Client: The target is an EthD domain-containing protein from Pseudocercospora. Its site combines largely hydrophobic strands with neighbouring helices and loops.

Target sequence: MVLKILIFTNRLPTLTPAEFKNYYETHHMPLIQKISGDDAWLSHTRNYIPRDSDTNTAQLIIGDQDLEFDCVAEVIYRDQEQLQRQMAAVGTSENTRLREEDEERFIERRSVKVVVVESCGGSVGGFGG

Starting minibinder: SNMTEEELKAESKRVAKLHEEAKANGASKEELEKYKDQLFALANKIKDPVHMLKIYAPFIITL

Modelled complex:
Amino acid sequence: MVLKILIFTNRLPTLTPAEFKNYYETHHMPLIQKISGDDAWLSHTRNYIPRDSDTNTAQLIIGDQDLEFDCVAEVIYRDQEQLQRQMAAVGTSENTRLREEDEERFIERRSVKVVVVESCGGSVGGFGG
Amino acid sequence: SNMTEEELKAESKRVAKLHEEAKANGASKEELEKYKDQLFALANKIKDPVHMLKIYAPFIITL
Repeated sequence: MVLKILIFTNRLPTLTPAEFKNYYETHHMPLIQKISGDDAWLSHTRNYIPRDSDTNTAQLIIGDQDLEFDCVAEVIYRDQEQLQRQMAAVGTSENTRLREEDEERFIERRSVKVVVVESCGGSVGGFGG
Repeated sequence: SNMTEEELKAESKRVAKLHEEAKANGASKEELEKYKDQLFALANKIKDPVHMLKIYAPFIITL
């Protein structure tokens, strides 16, 4: 059964949202792909929250309280066994060192949140021909 | 041995506590790695994805 995870991250206080996105996309994602090899996730989608450069607040269309995160990543595995294989690959002593050193360059590690989600929904285009 | 899911979860909590105590007491890298290996072995046997991921979390916080 497909396993879907959401990962909520915040940038380091010293980084702009643009610097955070650039590091995540050009340094961190290639590193995780490399150390995971064939055991990498089925898909990994980063959703970066746009923020006002002056106030540092999320550009909300609705709502009056700021968001608690800078990025929510949607990570999909074919099954739990694929996730377990990736954890074994990234969890070796050497790969743990590489990953943690990289994380310390761009994310606030203490505020990371991870949840398993149940996805519900479907295509509206399938309604009535 | 063939542990039940409840026994695996209980053992993982016991080993996780030992790991945290050892870390707080300044245990060597080798001792902490021993606990990590035990925890990863337990996580590999656990079917409940929420509990499994809680075992990995102290070691692997992002993917």

How do they meet?

Consultant: Structures and binding effects here are all computed, not measured. The binder's second and third helices lie against the target, and its tail reaches toward the strands. Edits always refer to the binder, and the partners a binder residue touches belong to the target.

Client: Binder Asn44, in the second helix, only grazes target Gln84. What does N44V do to affinity?

Consultant: It reduces predicted affinity. Val44 still grazes Gln84, while binder Phe40 and Met52 lose their packing on Gly91 and Gln84, respectively. The cost may be indirect.

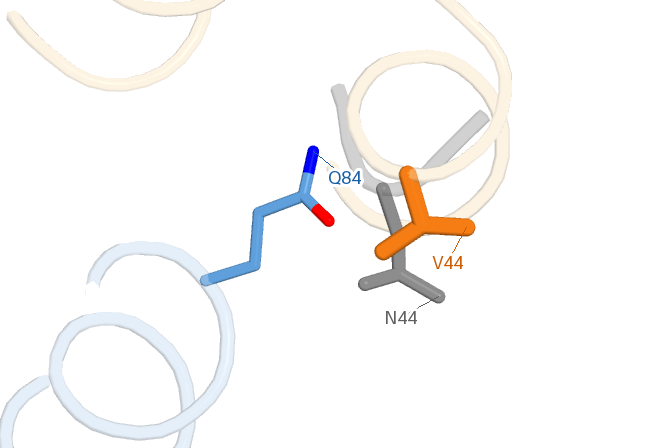
N44V beside target Gln84, with the old side chain gray, the new one orange and target residues blue. Dashes in these pictures mark polar contacts in a single prediction; the description keeps to bonds found in a majority of the models.

Client: Binder Lys47, in a loop, brushes Gln80, and Val50, in the third helix, rests on Val116. Does K47R+V50I make a weaker binder?

Consultant: Yes, a weaker one in the prediction. Both new residues keep the same partners, so the contacts don't explain it.

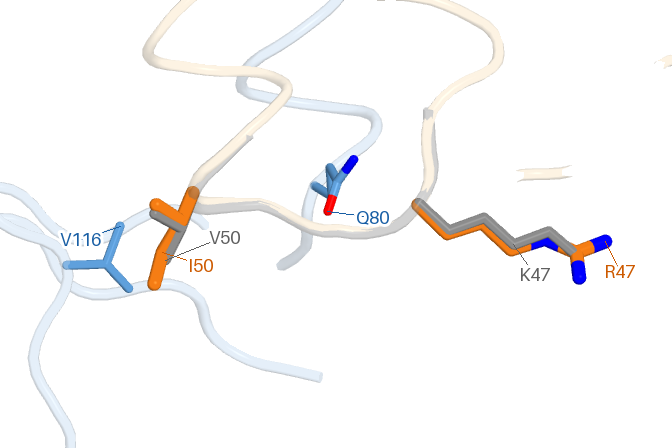
K47R+V50I with target Gln80 and Val116.

Client: The binder's terminal Leu63 nestles against Ile7, Tyr77 and Met87, with backbone hydrogen bonds to Trp41 and His44. Would L63D tighten or loosen the grip?

Consultant: Loosen it, as modelled. Asp63 finds no lasting contact, probably because a carboxylate is costly to bury among hydrophobic side chains.

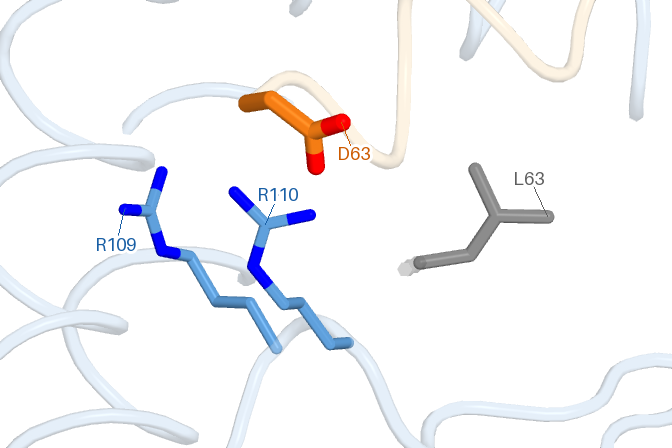
L63D with target Arg109 and Arg110, the old binder overlaid on the new pose.

Client: Binder Tyr56, in the third helix, touches Leu83 and Met87; Ile60, in the tail, touches Met87, Val90 and Arg99. Does Y56W+I60L raise, lower or preserve binding?

Consultant: It lowers predicted binding. Trp56 trades Leu83 for Ala88, while Leu60 keeps the same partners. Either new shape could fit less well.

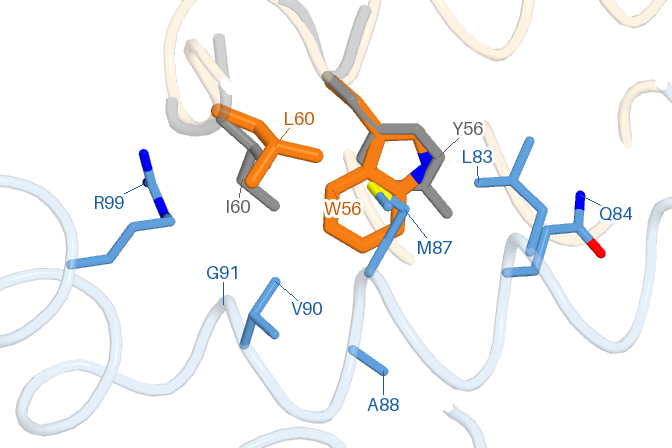
Y56W+I60L with target Leu83, Met87, Ala88, Val90 and Arg99.

Client: Binder Met52, in the third helix, lies against Gln80, Leu83 and Gln84, and Leu63 occupies the pocket by Tyr77. Which binds more strongly, M52F+L63F or the reference, our best so far and still the starting design?

Consultant: The variant is predicted to, and becomes the reference. Phe52 keeps Gln80 and Leu83, Phe63 adds Ile5 to its pocket contacts, and binder Thr62 gains a hydrogen bond to His28. A ring may fill the pocket better, but the two edits aren't separated here.

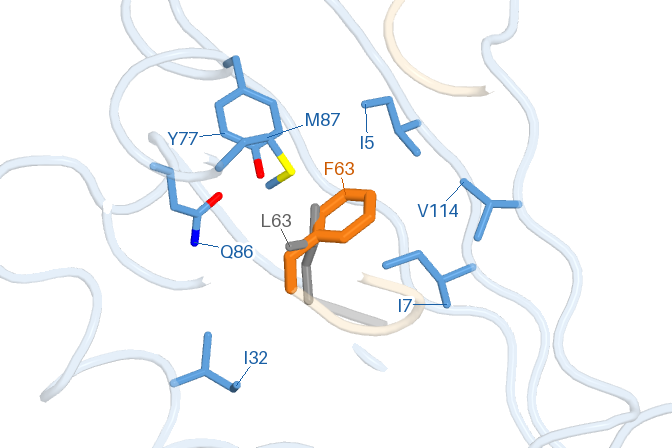
L63F among target Ile5, Ile7, Tyr77 and Met87.

Client: Binder Asn44 still grazes Gln84, and Pro58, in the third helix, has no stable partner. What does N44V+P58M do to affinity?

Consultant: It raises computed affinity, and both edits carry forward. Val44 now packs against Gln84 and makes a backbone hydrogen bond to it, replacing the one from binder Ala43. Met58 has no stable partner either. Since N44V alone hurts the starting design, the gain may depend on the new background or on removing a helix-straining proline.

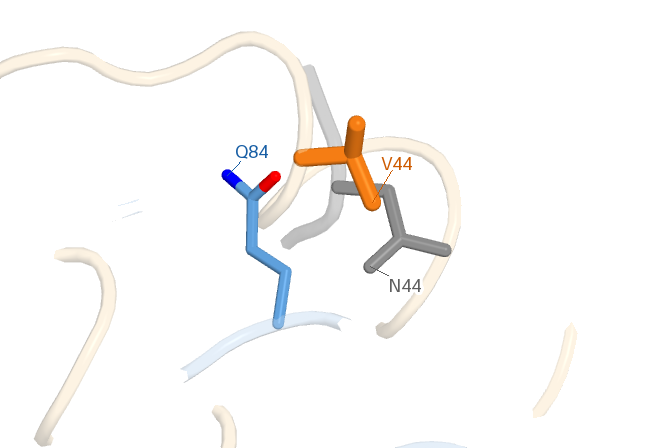
N44V beside target Gln84.

Client: Binder Lys36, in the second helix, hydrogen-bonds to the backbone of Gly91. Does K36M weaken binding?

Consultant: Yes, it is expected to. Met36 touches Gly91, but its side chain cannot donate that hydrogen bond, which plausibly accounts for the loss.

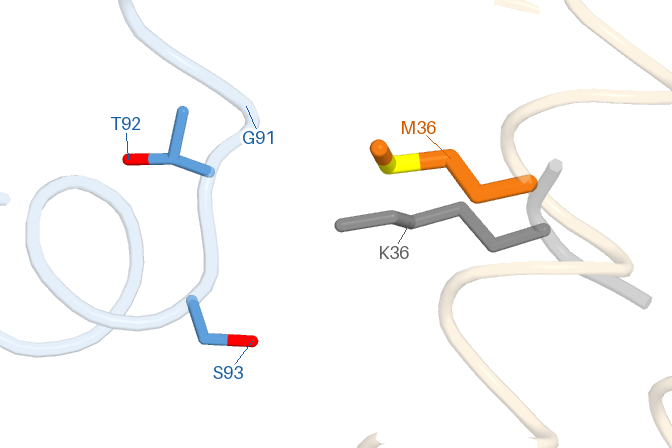
K36M near target Gly91, Thr92 and Ser93.

Client: Binder Phe63 now sits against Ile7 and Met87, with backbone bonds to Trp41 and His44. Would F63V tighten or loosen the grip?

Consultant: The prediction is a looser grip. Val63 keeps Ile7 but leaves Met87 for Thr9, Tyr24, Ile107 and Val112. Valine seems too short to span the space the ring fills.

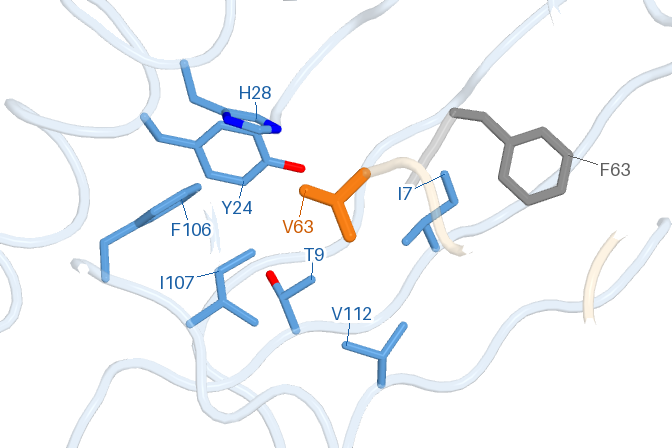
F63V with target Ile7, Thr9, Tyr24, Ile107 and Val112, the old binder overlaid on the new pose.

Client: Binder Phe40, in the second helix, skims Met87 and Ala88, while Ile60 contacts Met87, Val90, Gly91 and Arg99. Does F40Y+I60R raise, lower or preserve binding?

Consultant: It lowers predicted binding sharply. Tyr40 stays peripheral. Arg60 forms a salt bridge with Glu100, but leaves the hydrophobic patch and approaches the positive Arg109. Lost packing and repulsion may outweigh the bridge, though F40Y could contribute.

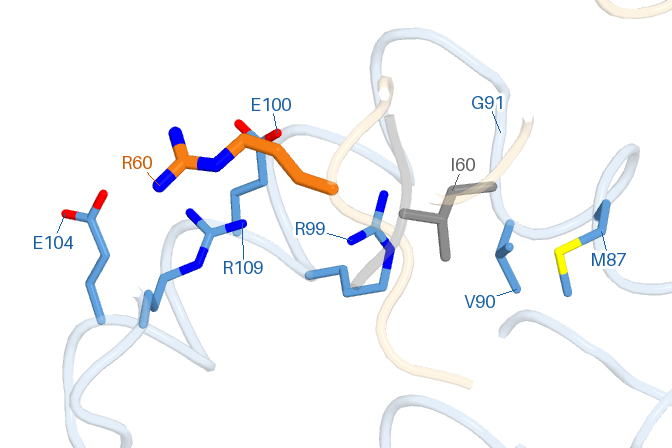
I60R with target Met87, Val90, Arg99, Glu100 and Arg109.

Client: Binder Phe52 touches Leu3 and Gln80, and Phe63 touches Ile7 and Met87. How does F52W+F63M rank against the reference?

Consultant: The reference is predicted to bind far more strongly. Trp52 adds Leu83 and a hydrogen bond to Gln80. Met63 keeps its packing partners but loses the His44 bond, and binder Val44 loses its Gln84 bond. Extra bulk at 52 or flexibility at 63 might unsettle the fit.

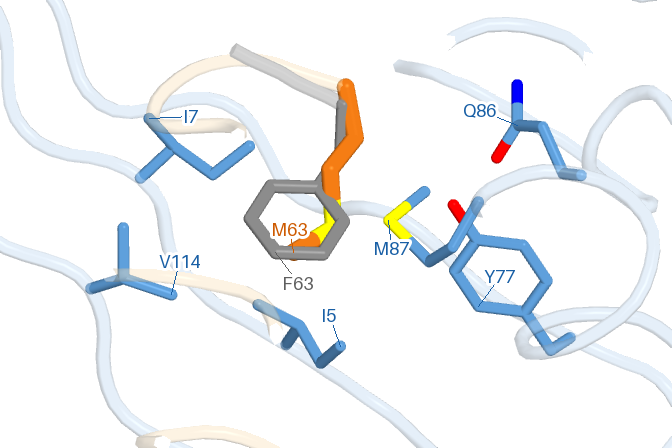
F63M among target Ile5, Ile7, Tyr77 and Met87.

Client: Binder Lys47 and Val50 only just reach Gln80 and Val116, respectively. What does K47T+V50M do to affinity?

Consultant: It leaves computed affinity about the same, so the reference stays. Thr47 still brushes Gln80, and Met50 settles onto Val116. Extra packing there appears to offer little.

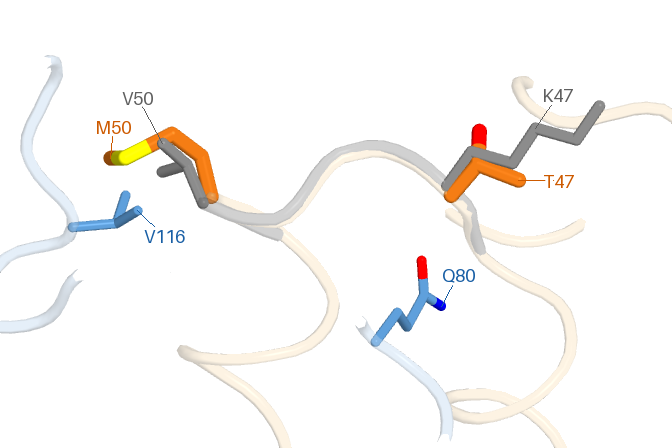
K47T+V50M with target Gln80 and Val116.

Client: Binder Phe52 leans on Leu3 and Gln80, and Ile60 on the patch around Val90. Does F52H+I60M make a weaker binder?

Consultant: Yes, far weaker as modelled. His52 hydrogen-bonds to Gln80 and trades Leu3 for Gln84, Met60 loses Gly91, and binder Leu53 loses Ile5. Poorer packing is a possible cause, from either edit.

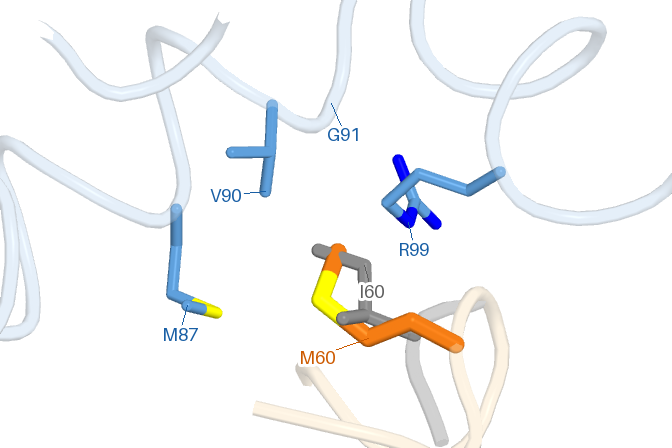
I60M with target Met87, Val90, Gly91 and Arg99.

Client: With binder Val50 skimming Val116, and Phe52 against Leu3 and Gln80, would V50M+F52H tighten or loosen the grip?

Consultant: Loosen it greatly, in the prediction. The pose is too uncertain to assign contacts. Because V50M is tolerated alongside K47T, suspicion falls on the histidine.

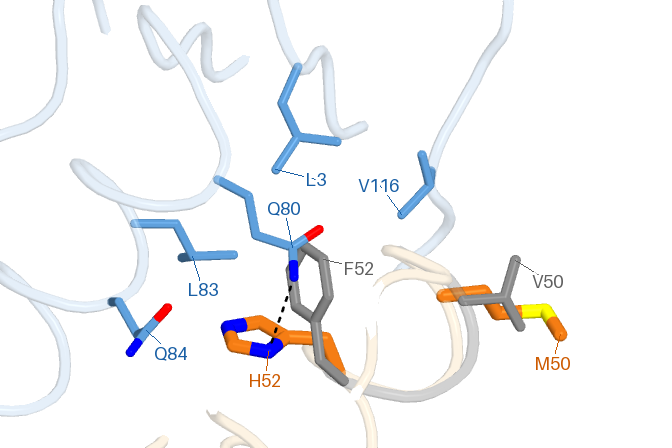
V50M+F52H with target Leu3, Gln80, Leu83, Gln84 and Val116.

Client: Binder Phe63 spans Ile7 and Met87. Does F63L, restoring the starting residue, raise, lower or preserve binding?

Consultant: It greatly lowers predicted binding. The pose shifts, Leu63 moves to Glu103, Ile107 and Val112, and binder Lys36 and Val44 lose their hydrogen bonds. This single edit suggests that the ring helps seat the whole binder.

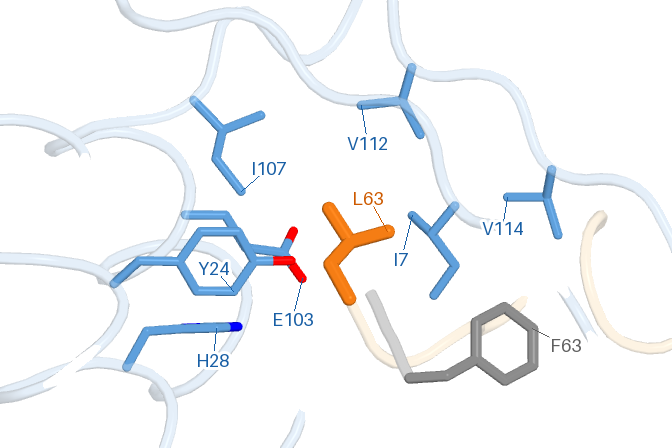
F63L with target Ile7, Tyr24, Glu103, Ile107 and Val112.

Client: Binder Phe52 rests against Leu3 and Gln80. Which binds more strongly, F52Q or the reference?

Consultant: The variant is predicted to be stronger and becomes the reference. Gln52 hydrogen-bonds to Gln80, which also gains packing from binder Pro49 and takes a backbone bond from binder Lys47 instead of Ile46. A flexible amide may suit this polar partner. Histidine can bond to Gln80 too, so geometry probably matters as well.

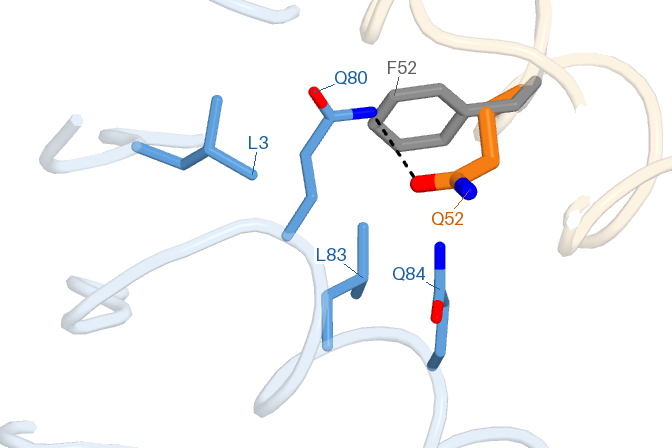
F52Q with target Leu3, Gln80, Leu83 and Gln84.

Client: Binder Gln52 bonds to Gln80, and Phe63 now contacts Ile5, Ile7, Tyr77 and Met87. What does Q52L+F63I do to affinity?

Consultant: It reduces modelled affinity steeply. Leu52 touches Gln80 and Gln84 without the hydrogen bond. Ile63 keeps Ile7 but turns toward Thr9, Glu103 and Ile107, much as valine and leucine stray there. Both changes may contribute.

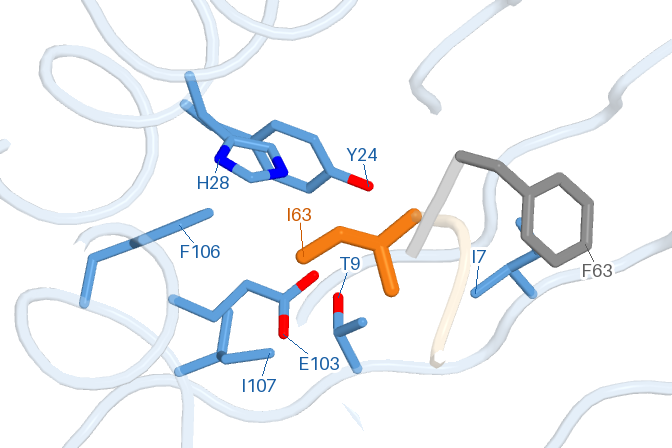
F63I with target Ile7, Thr9, Glu103 and Ile107.

Client: Binder Lys36 bonds to the Gly91 backbone, and Phe63 fills its pocket. Does K36I+F63W weaken binding?

Consultant: Yes, by a large predicted margin. Ile36 has no lasting contact. Trp63 stays in the pocket and adds Val114, but its His44 bond goes, as does binder Thr62's bond to His28. The larger ring may displace the tail, though losing the lysine could also matter.

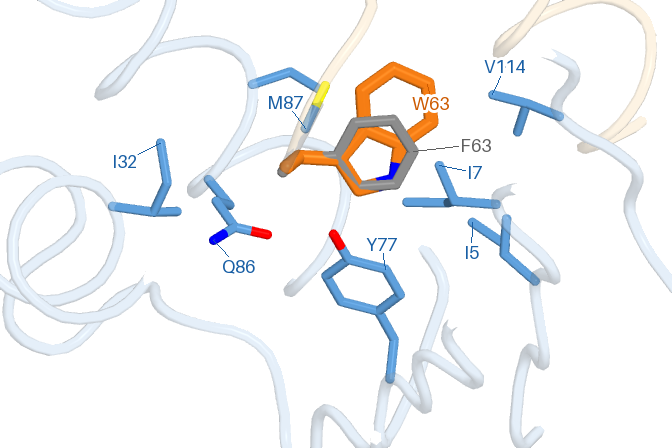
F63W among target Ile5, Ile7, Tyr77, Met87 and Val114.

Client: Binder Asp48, in a loop, grazes Gln80, and Tyr56 lies over Gln84 and Met87. Does D48E+Y56Q raise, lower or preserve binding?

Consultant: It lowers computed binding greatly. Glu48 remains marginal. Gln56 bonds to Gln84 and still touches Met87, but binder Val44 loses its hold on Gln84, and binder Leu53 loses Val116. The tyrosine ring may support the surrounding fit, although its effect isn't isolated.

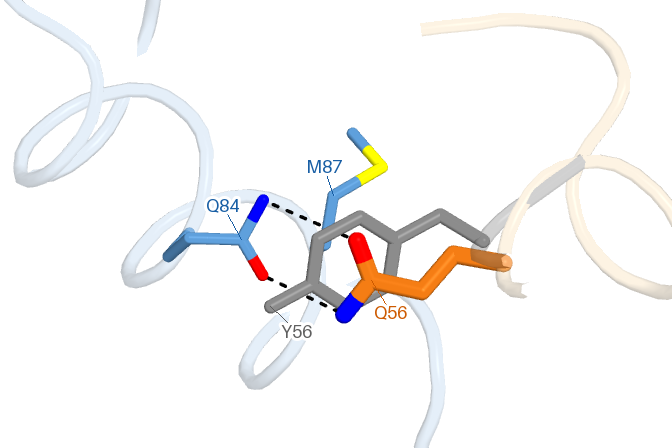
Y56Q with target Gln84 and Met87.

Client: Which design is best overall?

Consultant: The one carrying N44V+M52Q+P58M+L63F relative to the start. It is predicted to bind far better than the starting design, with a confidently modelled interface.

Final sequence: SNMTEEELKAESKRVAKLHEEAKANGASKEELEKYKDQLFALAVKIKDPVHQLKIYAMFIITF

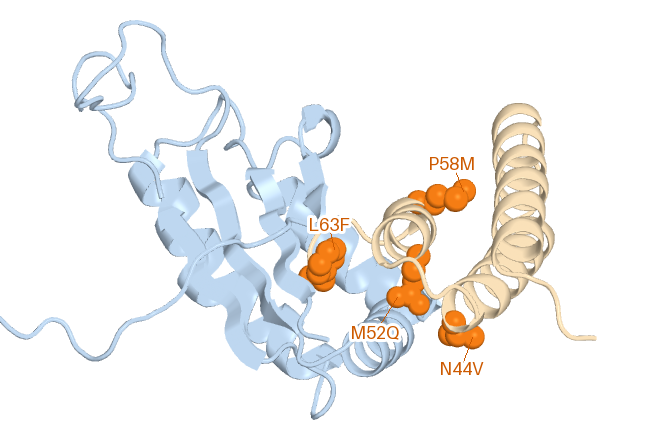
The final complex, with the target pale blue, the binder pale orange and side chains that differ from the start as orange spheres.

Client: What does this target want from a binder?

Consultant: The predictions most clearly favor phenylalanine at binder position 63, against target Ile5, Ile7, Tyr77 and Met87, with its backbone bonded to Trp41 and His44. They also favor glutamine at 52, bonding to Gln80, and lysine at 36, bonding to the Gly91 backbone.

Paired edits suggest keeping binder Tyr56 over Met87 and Ile60 on the patch around Val90. Binder Val44 is favored only in a design that also has Met58 and Phe63. Binder Leu53 and Ile61 supply further packing, and Glu33 and Thr62 hydrogen bonds, but their replacements are untested.

The predictions disfavor aspartate or smaller aliphatic residues at 63 and, less certainly, methionine or tryptophan there, histidine at 52 and arginine at 60. They favor side chains that fit while preserving the surrounding hydrogen bonds over those that simply add bulk.